# Reshaping a minibinder against a bacterial TIR domain

The binder covered a largely helical surface of a bacterial TIR domain-containing protein. Small alanine and glycine residues lay at its centre, surrounded by larger hydrophobic side chains and a few polar groups. The binder, a 67-residue miniprotein, met this surface mainly with its first two helices.

Target sequence: MIESYRIFFSHGGEDTYIVTNFLQPRIEATGAFVFVDDGQIEYGDDFQGRILEELRGCKELLVLLTMSSLNRPWVFAEIGAALIQNKRIVAIRYGPTESQLQELGILSLLGTTRLLRMEDFDVYLGQLGSRI

Starting binder: MTEEQRRRYAEVLAGLRRIIEIWFRRDPDRGEVLAAMLETYLALAQELDGGFRSRLKALIKKYRRSA

Structure prediction before any mutation:
Amino acid sequence: MIESYRIFFSHGGEDTYIVTNFLQPRIEATGAFVFVDDGQIEYGDDFQGRILEELRGCKELLVLLTMSSLNRPWVFAEIGAALIQNKRIVAIRYGPTESQLQELGILSLLGTTRLLRMEDFDVYLGQLGSRI
Amino acid sequence: MTEEQRRRYAEVLAGLRRIIEIWFRRDPDRGEVLAAMLETYLALAQELDGGFRSRLKALIKKYRRSA
């Protein structure tokens, strides 16, 4: 791979175990580079600067929509940033119903962005592999 | 700014305003976070026309003052 395919992975703080132990390694096995933003960067870091740089440089935003991430408004900022830059967005739904996402306005924000269920993760990996 | 870019920014801004209004109604103390979200958009958009920039700045000011 001559150029790294960078993924900005947005998720809620309570989702860290699932992301770091099960999802991230499988995404990285495709050859993609994954930047994970769970809001746990240590106090004193230039967190906004790093987030901005990674959002500028990513090919794709992957967002895990859970009750945890829906309580993190910064997730919506990251989605909006990807949208205005015309980046690919993939949303994986795990926990919240589509009705709950609609009530929060997230389905309207995502528009035609594909919304996958967690059980569709293998489909995501297959599609990602053909994009790299 | 192209016509396609203008349409995209308008759609994103409208969607974000809806979400921001929902979050603000649930927790008015989130104004500063919501303003930071809008500042991120201002920093990432390479070419905004003055009308979009002005609307973003007005929204940023609105939500910072609400906190």

Nothing here was measured; all structures and outcomes were computed predictions. Each mutant was built on the running best, and its changes were carried forward only where stated.

## The face of helix 2

Carrying L44T, the modelled complex appeared less stable than the running best, which at this point was the starting design. Binder L44 had nestled among target L52, L55, R56, A81 and Q85, whereas the mutant could not be placed reliably. Threonine, shorter and more polar, probably filled that space poorly.

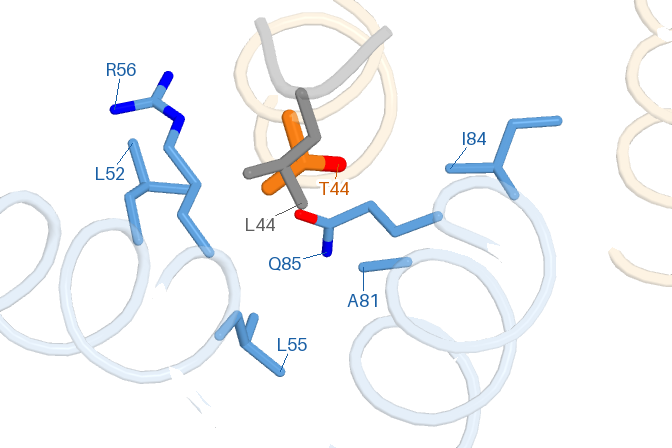
L44T beside target L52, L55, R56 and A81, with the old side chain gray, the new one orange and target residues blue. In every panel, a dashed line is a polar contact in that particular model; the text follows the consensus of the predictions, so the two can differ.

The R18L and L44Y mutant's predicted affinity for the target decreased. Binder R18 had only grazed target G105 and S108, so a bulky tyrosine at the well-surrounded position 44 was the likelier cause. However, no dependable binding arrangement emerged, and the two effects could not be separated.

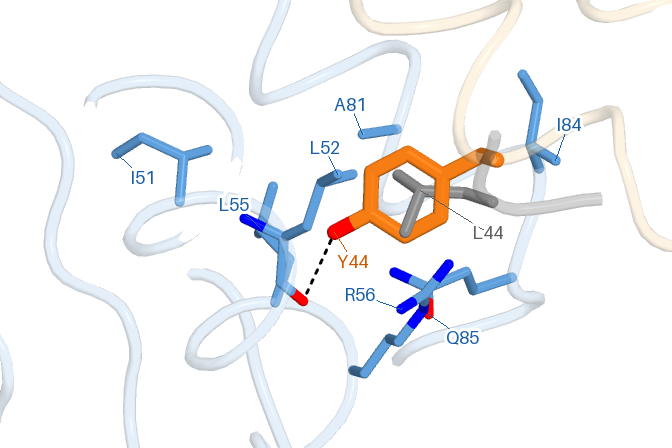
L44Y near target I51, L52, L55 and R56.

After R30D, M37L and Y41I, binding was predicted to be about unchanged. Binder L37 kept methionine's contacts with target P73, W74 and A77, while binder I41 retained target A77, G80 and A81 but lost I84. Position 30 let go of target P73. The smaller hydrophobic residues seemed to preserve enough of the packing.

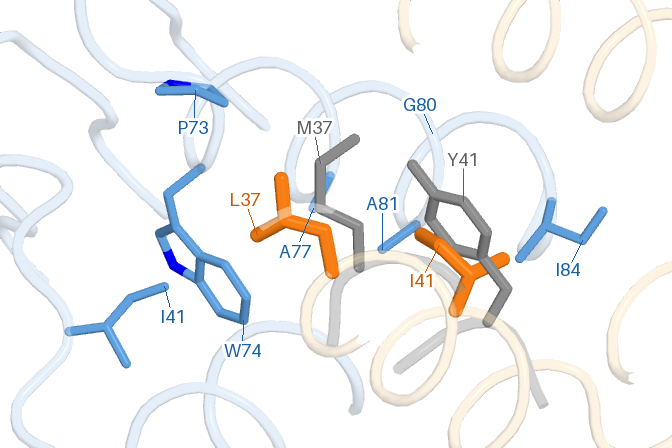
Y41I and M37L with target P73, W74, A77, G80, A81 and I84.

With L44E, the modelled complex appeared about as stable as the running best. Glutamate gave up most of leucine's packing but formed a salt bridge with target R56. The binder shifted, and its Y9 and V12 left target I84 while its R18 hydrogen-bonded to the backbone of target Q102. The new polar interactions may have offset the lost hydrophobic ones.

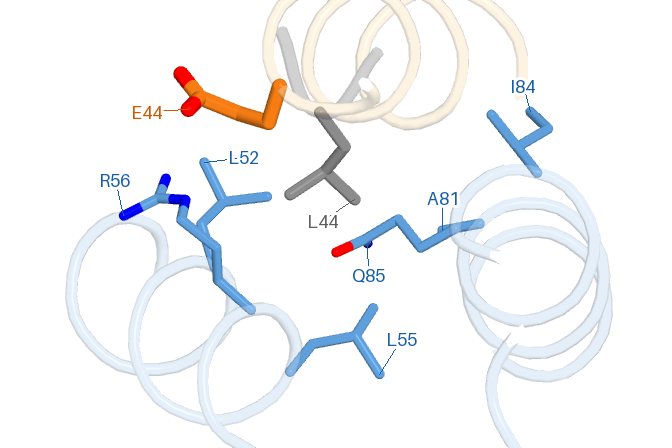
L44E with target L52, L55 and R56.

## The two ends of helix 1

The R8A mutant's computed affinity fell. Binder R8 had rested against N86 in a target loop, and without it the binder's placement became uncertain. Alanine was presumably too short to reach this edge of the site.

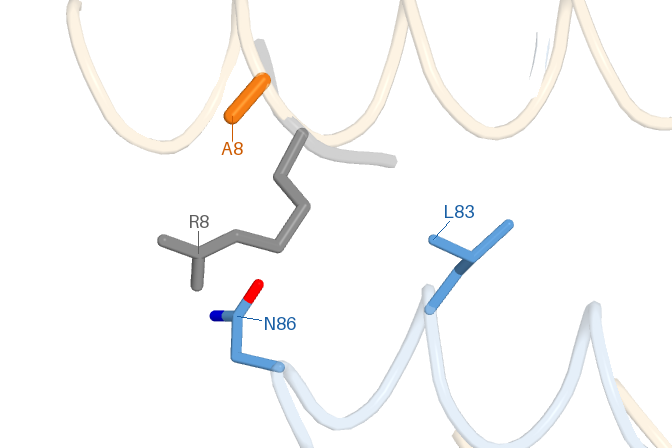
R8A beside target L83 and N86.

Following W23E, binding was expected to weaken. Binder W23 had spread its rings across target L70, N71, P73 and F76, but the mutant found no convincing fit. A charged carboxylate was probably a poor substitute for a broad aromatic surface on this mostly nonpolar patch.

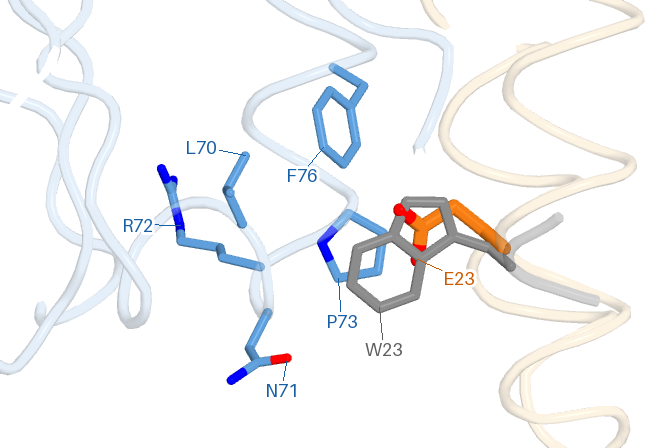
W23E, overlaid on the earlier design's pose, with target L70, N71, P73 and F76.

## The middle of helix 2

Carrying A43V, the predicted complex looked about as stable as the running best. Valine touched target L52 just as alanine had, so its extra bulk found no new partner. A backbone hydrogen bond to target R56 and the contact between binder L44 and target Q85 disappeared at no evident net cost.

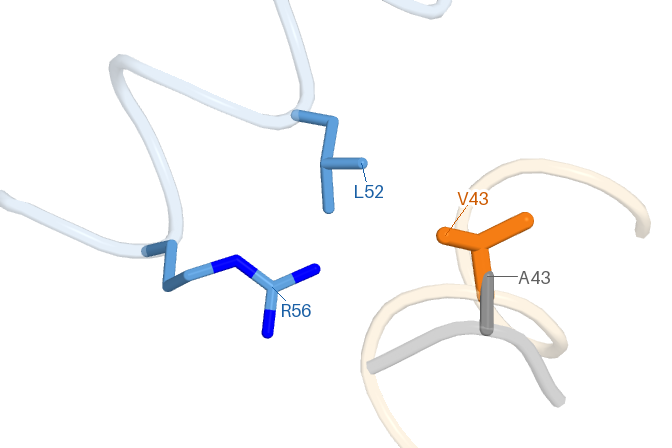
A43V next to target L52 and R56.

The Y41F mutant's predicted affinity increased greatly, making it the running best. Binder Y41 had lain against target A77, G80, A81 and I84, whereas F41 touched only I84. Elsewhere, binder W23 traded several packing contacts for target L104 and a hydrogen bond to the backbone of target L70, and binder F24 reached target N71.

These contacts did not readily explain so large a gain. Burying a hydroxyl without a hydrogen-bond partner is costly, so removing it while keeping the ring may have suited this nonpolar surface.

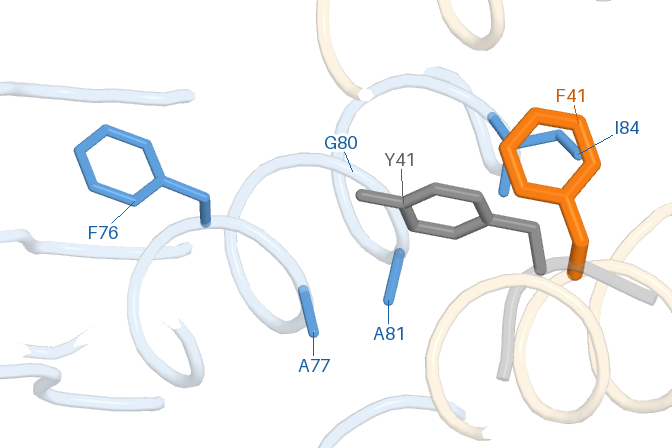
Y41F facing target A77, G80, A81 and I84.

After F41L and A43M, computed binding was much weaker. Binder L41 lay on target G80 and A81 instead of I84, while position 43 stayed on target L52. The binder moved, losing the hydrogen bonds from its R8 to target N86 and from its W23 to target L70. Loss of the ring was a plausible cause, though methionine could have contributed.

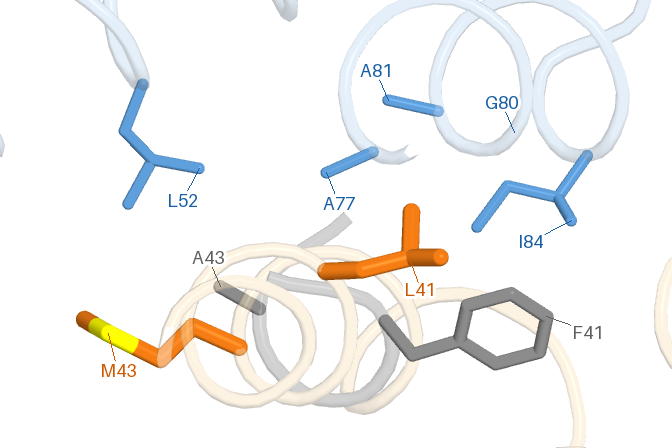
F41L and A43M with target L52, G80, A81 and I84.

With V33E and M37A, the modelled complex appeared more stable, and both changes joined Y41F in the running best. Binder V33 had covered target P73 and W74, but E33 only brushed P73. As the binder repositioned, position 37 left target A77 and took over P73 and W74. A small alanine may have let the helix settle differently while glutamate faced water, but neither change was tested alone.

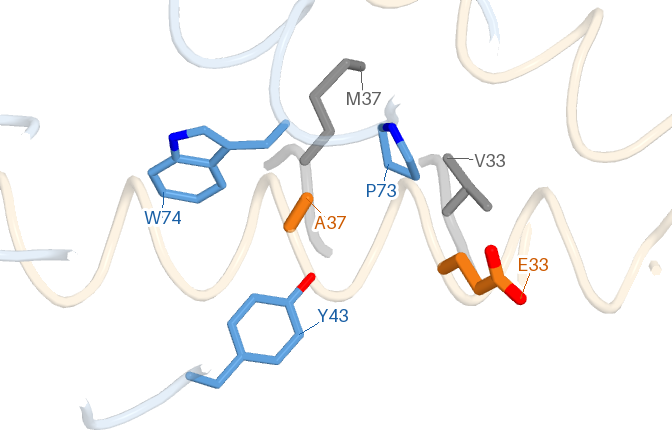
M37A and V33E near target P73 and W74, with the old binder overlaid on the new pose.

## The patch around target P73 and the far end of helix 2

The I19V and W23F mutant's predicted affinity decreased. Binder V19 kept target F76 and G105 and added I106 and L109, while binder F23 retained tryptophan's partners, target N71, P73 and F76. The smaller side chains may have fitted less snugly, and binder R8 also lost a hydrogen bond to the backbone of target L83. Having more neighbours did not guarantee a better design.

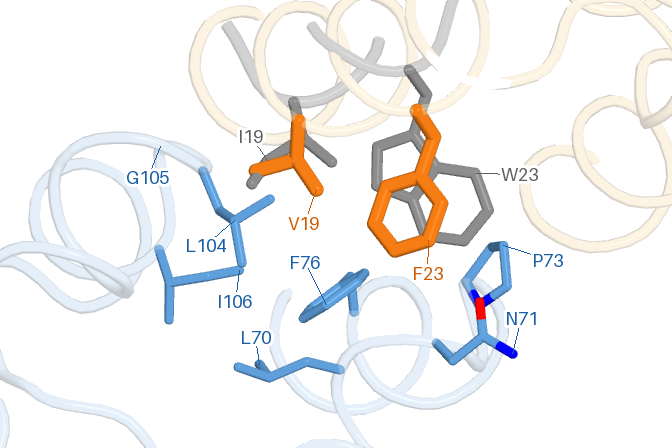
I19V and W23F with target N71, P73, F76, G105 and I106.

Following R30D and L44Q, predicted binding dropped sharply, and the binder had no well-defined placement. Binder R30 had been hydrogen-bonded to the backbone of target N71, and binder L44 had touched target Q48 and L52. Either loss could have mattered. R30D had been tolerated in an earlier combination, but arginine had not then formed that bond.

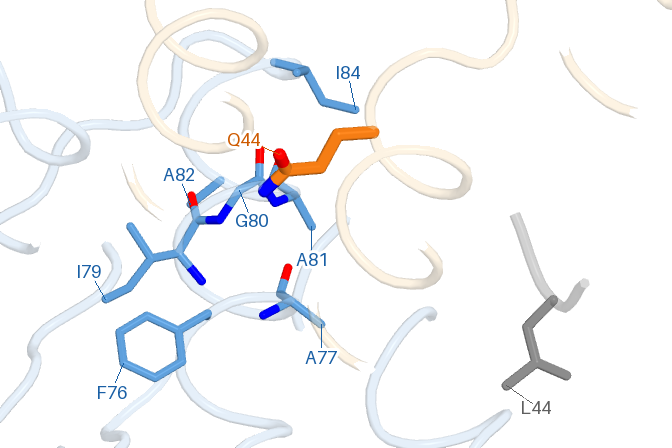
L44Q, overlaid on the earlier design's pose, with target A77, G80, A81 and I84.

Carrying R26K, E33D and L48F, the modelled complex appeared far less stable than the running best. Binder positions 26 and 33 still only skimmed target L104 and P73, respectively, and binder F48 met target I84 as leucine had. Such similar contacts left the large decline unexplained.

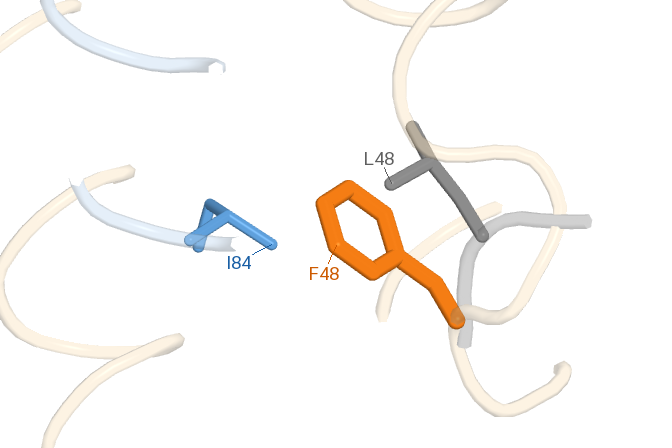
L48F beside target I84.

For the L16F, E33R and L34P mutant, computed affinity fell steeply. Binder F16 added target G80 to its contact with L109. Binder R33 gained a hydrogen bond to the backbone of target N71, but binder R30 lost its own, and position 34 lost target F76. Proline lacks the backbone NH that a helix relies on, so it may have strained helix 2, although its effect was not isolated.

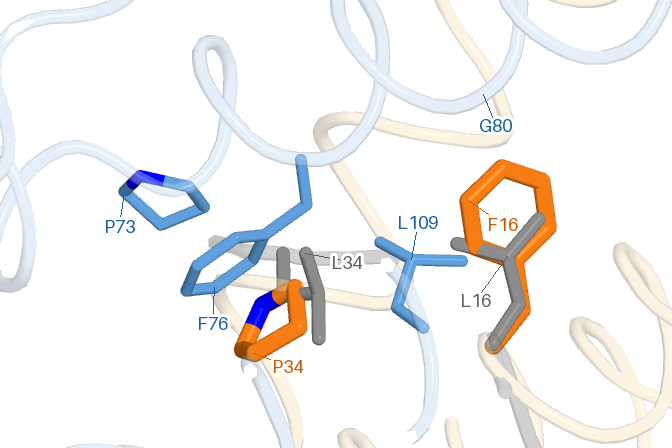
L16F and L34P with target P73, F76, G80 and L109.

## Across the site, from target I84 to L104

After Y9H, L48V and G50P, binding was predicted to improve, and all three entered the running best. Binder H9 and V48 stayed on target I84, with V48 also reaching Q85, while position 50 still made no lasting contact. Binder F41 picked up target I51 and L55. Proline near the start of helix 3 might have stiffened the turn, or the smaller neighbours of target I84 might have allowed closer seating; the gain belonged to the set.

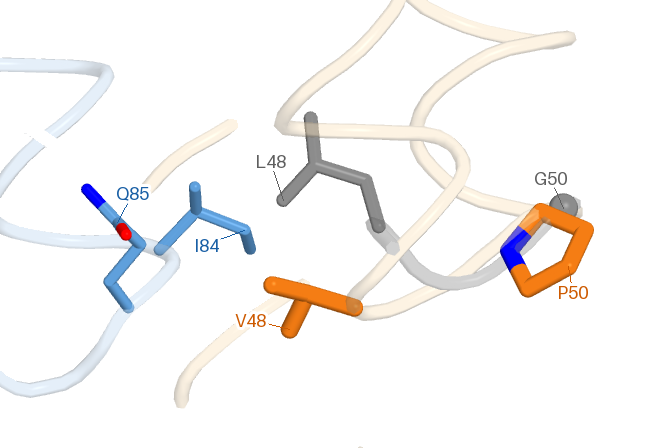
L48V and G50P with target I84 and Q85, the old binder overlaid on the new pose.

With A37Q, the predicted complex looked less stable than the running best. Glutamine kept target W74 and added P73, but binder E33, F41 and V48 lost their respective contacts with target P73, W74 and Q85. A longer, polar side chain here seemed to disturb packing along the helix.

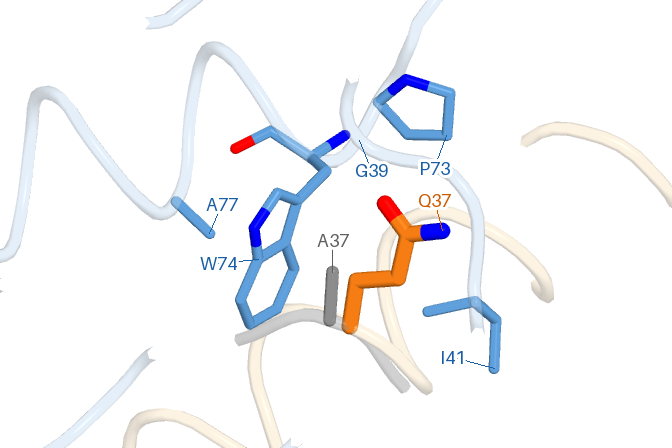
A37Q near target P73, W74 and A77.

The R30E mutant's predicted affinity decreased greatly. Binder R30 had hydrogen-bonded to both the backbone and side chain of target N71, which glutamate scarcely reached. The salt bridge between binder E47 and target R56 also vanished. Arginine donates hydrogen bonds whereas glutamate ordinarily only accepts them, suggesting that this position now needed a long donor.

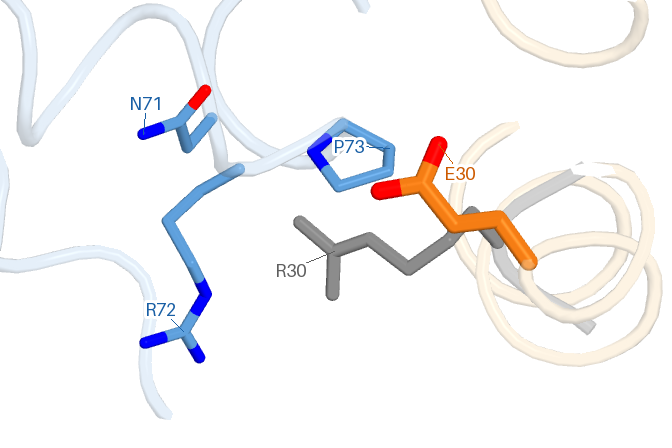
R30E with target N71, R72 and P73.

Following I22K and L34A, binding was expected to be much weaker. Binder K22 stayed on target L104 and added a hydrogen bond to the backbone of target E103, but binder A34 no longer reached target P73. Binder W23 and A37 also parted from target F76 and W74, respectively. The new bond apparently could not make up for the disturbed packing, whichever change was responsible.

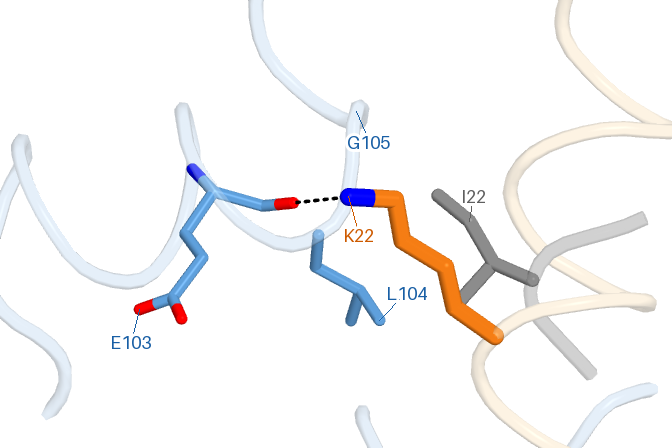
I22K beside target E103, L104 and G105.

## The whole interface

The best design overall carried Y9H, V33E, M37A, Y41F, L48V and G50P. It was predicted to bind far better than the starting design, with a confidently modelled interface.

Final binder: MTEEQRRRHAEVLAGLRRIIEIWFRRDPDRGEELAAALETFLALAQEVDPGFRSRLKALIKKYRRSA

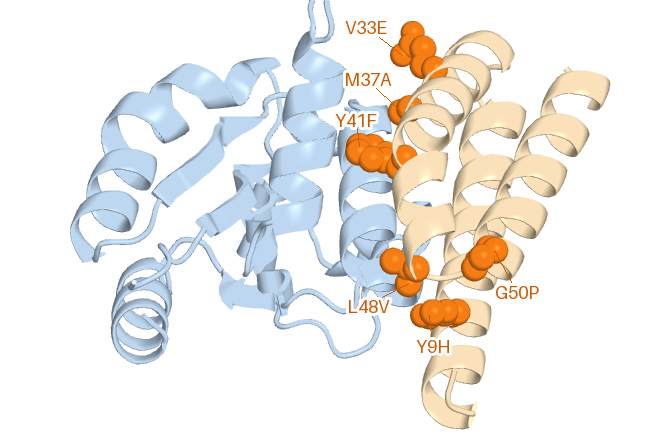
The final complex, with the target pale blue, the binder pale orange and side chains that differ from the start as orange spheres.

Above all, the predictions favored phenylalanine at binder position 41, where it ended up among target I51, L52, L55, W74, A77, E78 and A81. Along the same helix, they favored a small alanine at 37 against target W74 and leucine at 44 against target L52, L55 and R56, although glutamate was tolerated at 44 early on when it paired with R56.

On helix 1, they preferred a large aromatic W23 over target P73 and F76, accompanied by hydrophobic binder residues L16, I19 and I22. At the edges, they favored arginines, with binder R8 reaching target L83 and N86 and binder R30 hydrogen-bonding to target N71.

The predictions argued against shortening binder R8, placing threonine at 44 or glutamine at 37, and putting an acid at 23 or, once its hydrogen bonds had formed, at 30. Less certainly, because other changes came with them, they also disfavored removing the ring at 41, adding a charge at 22, or replacing binder L34 with proline or alanine.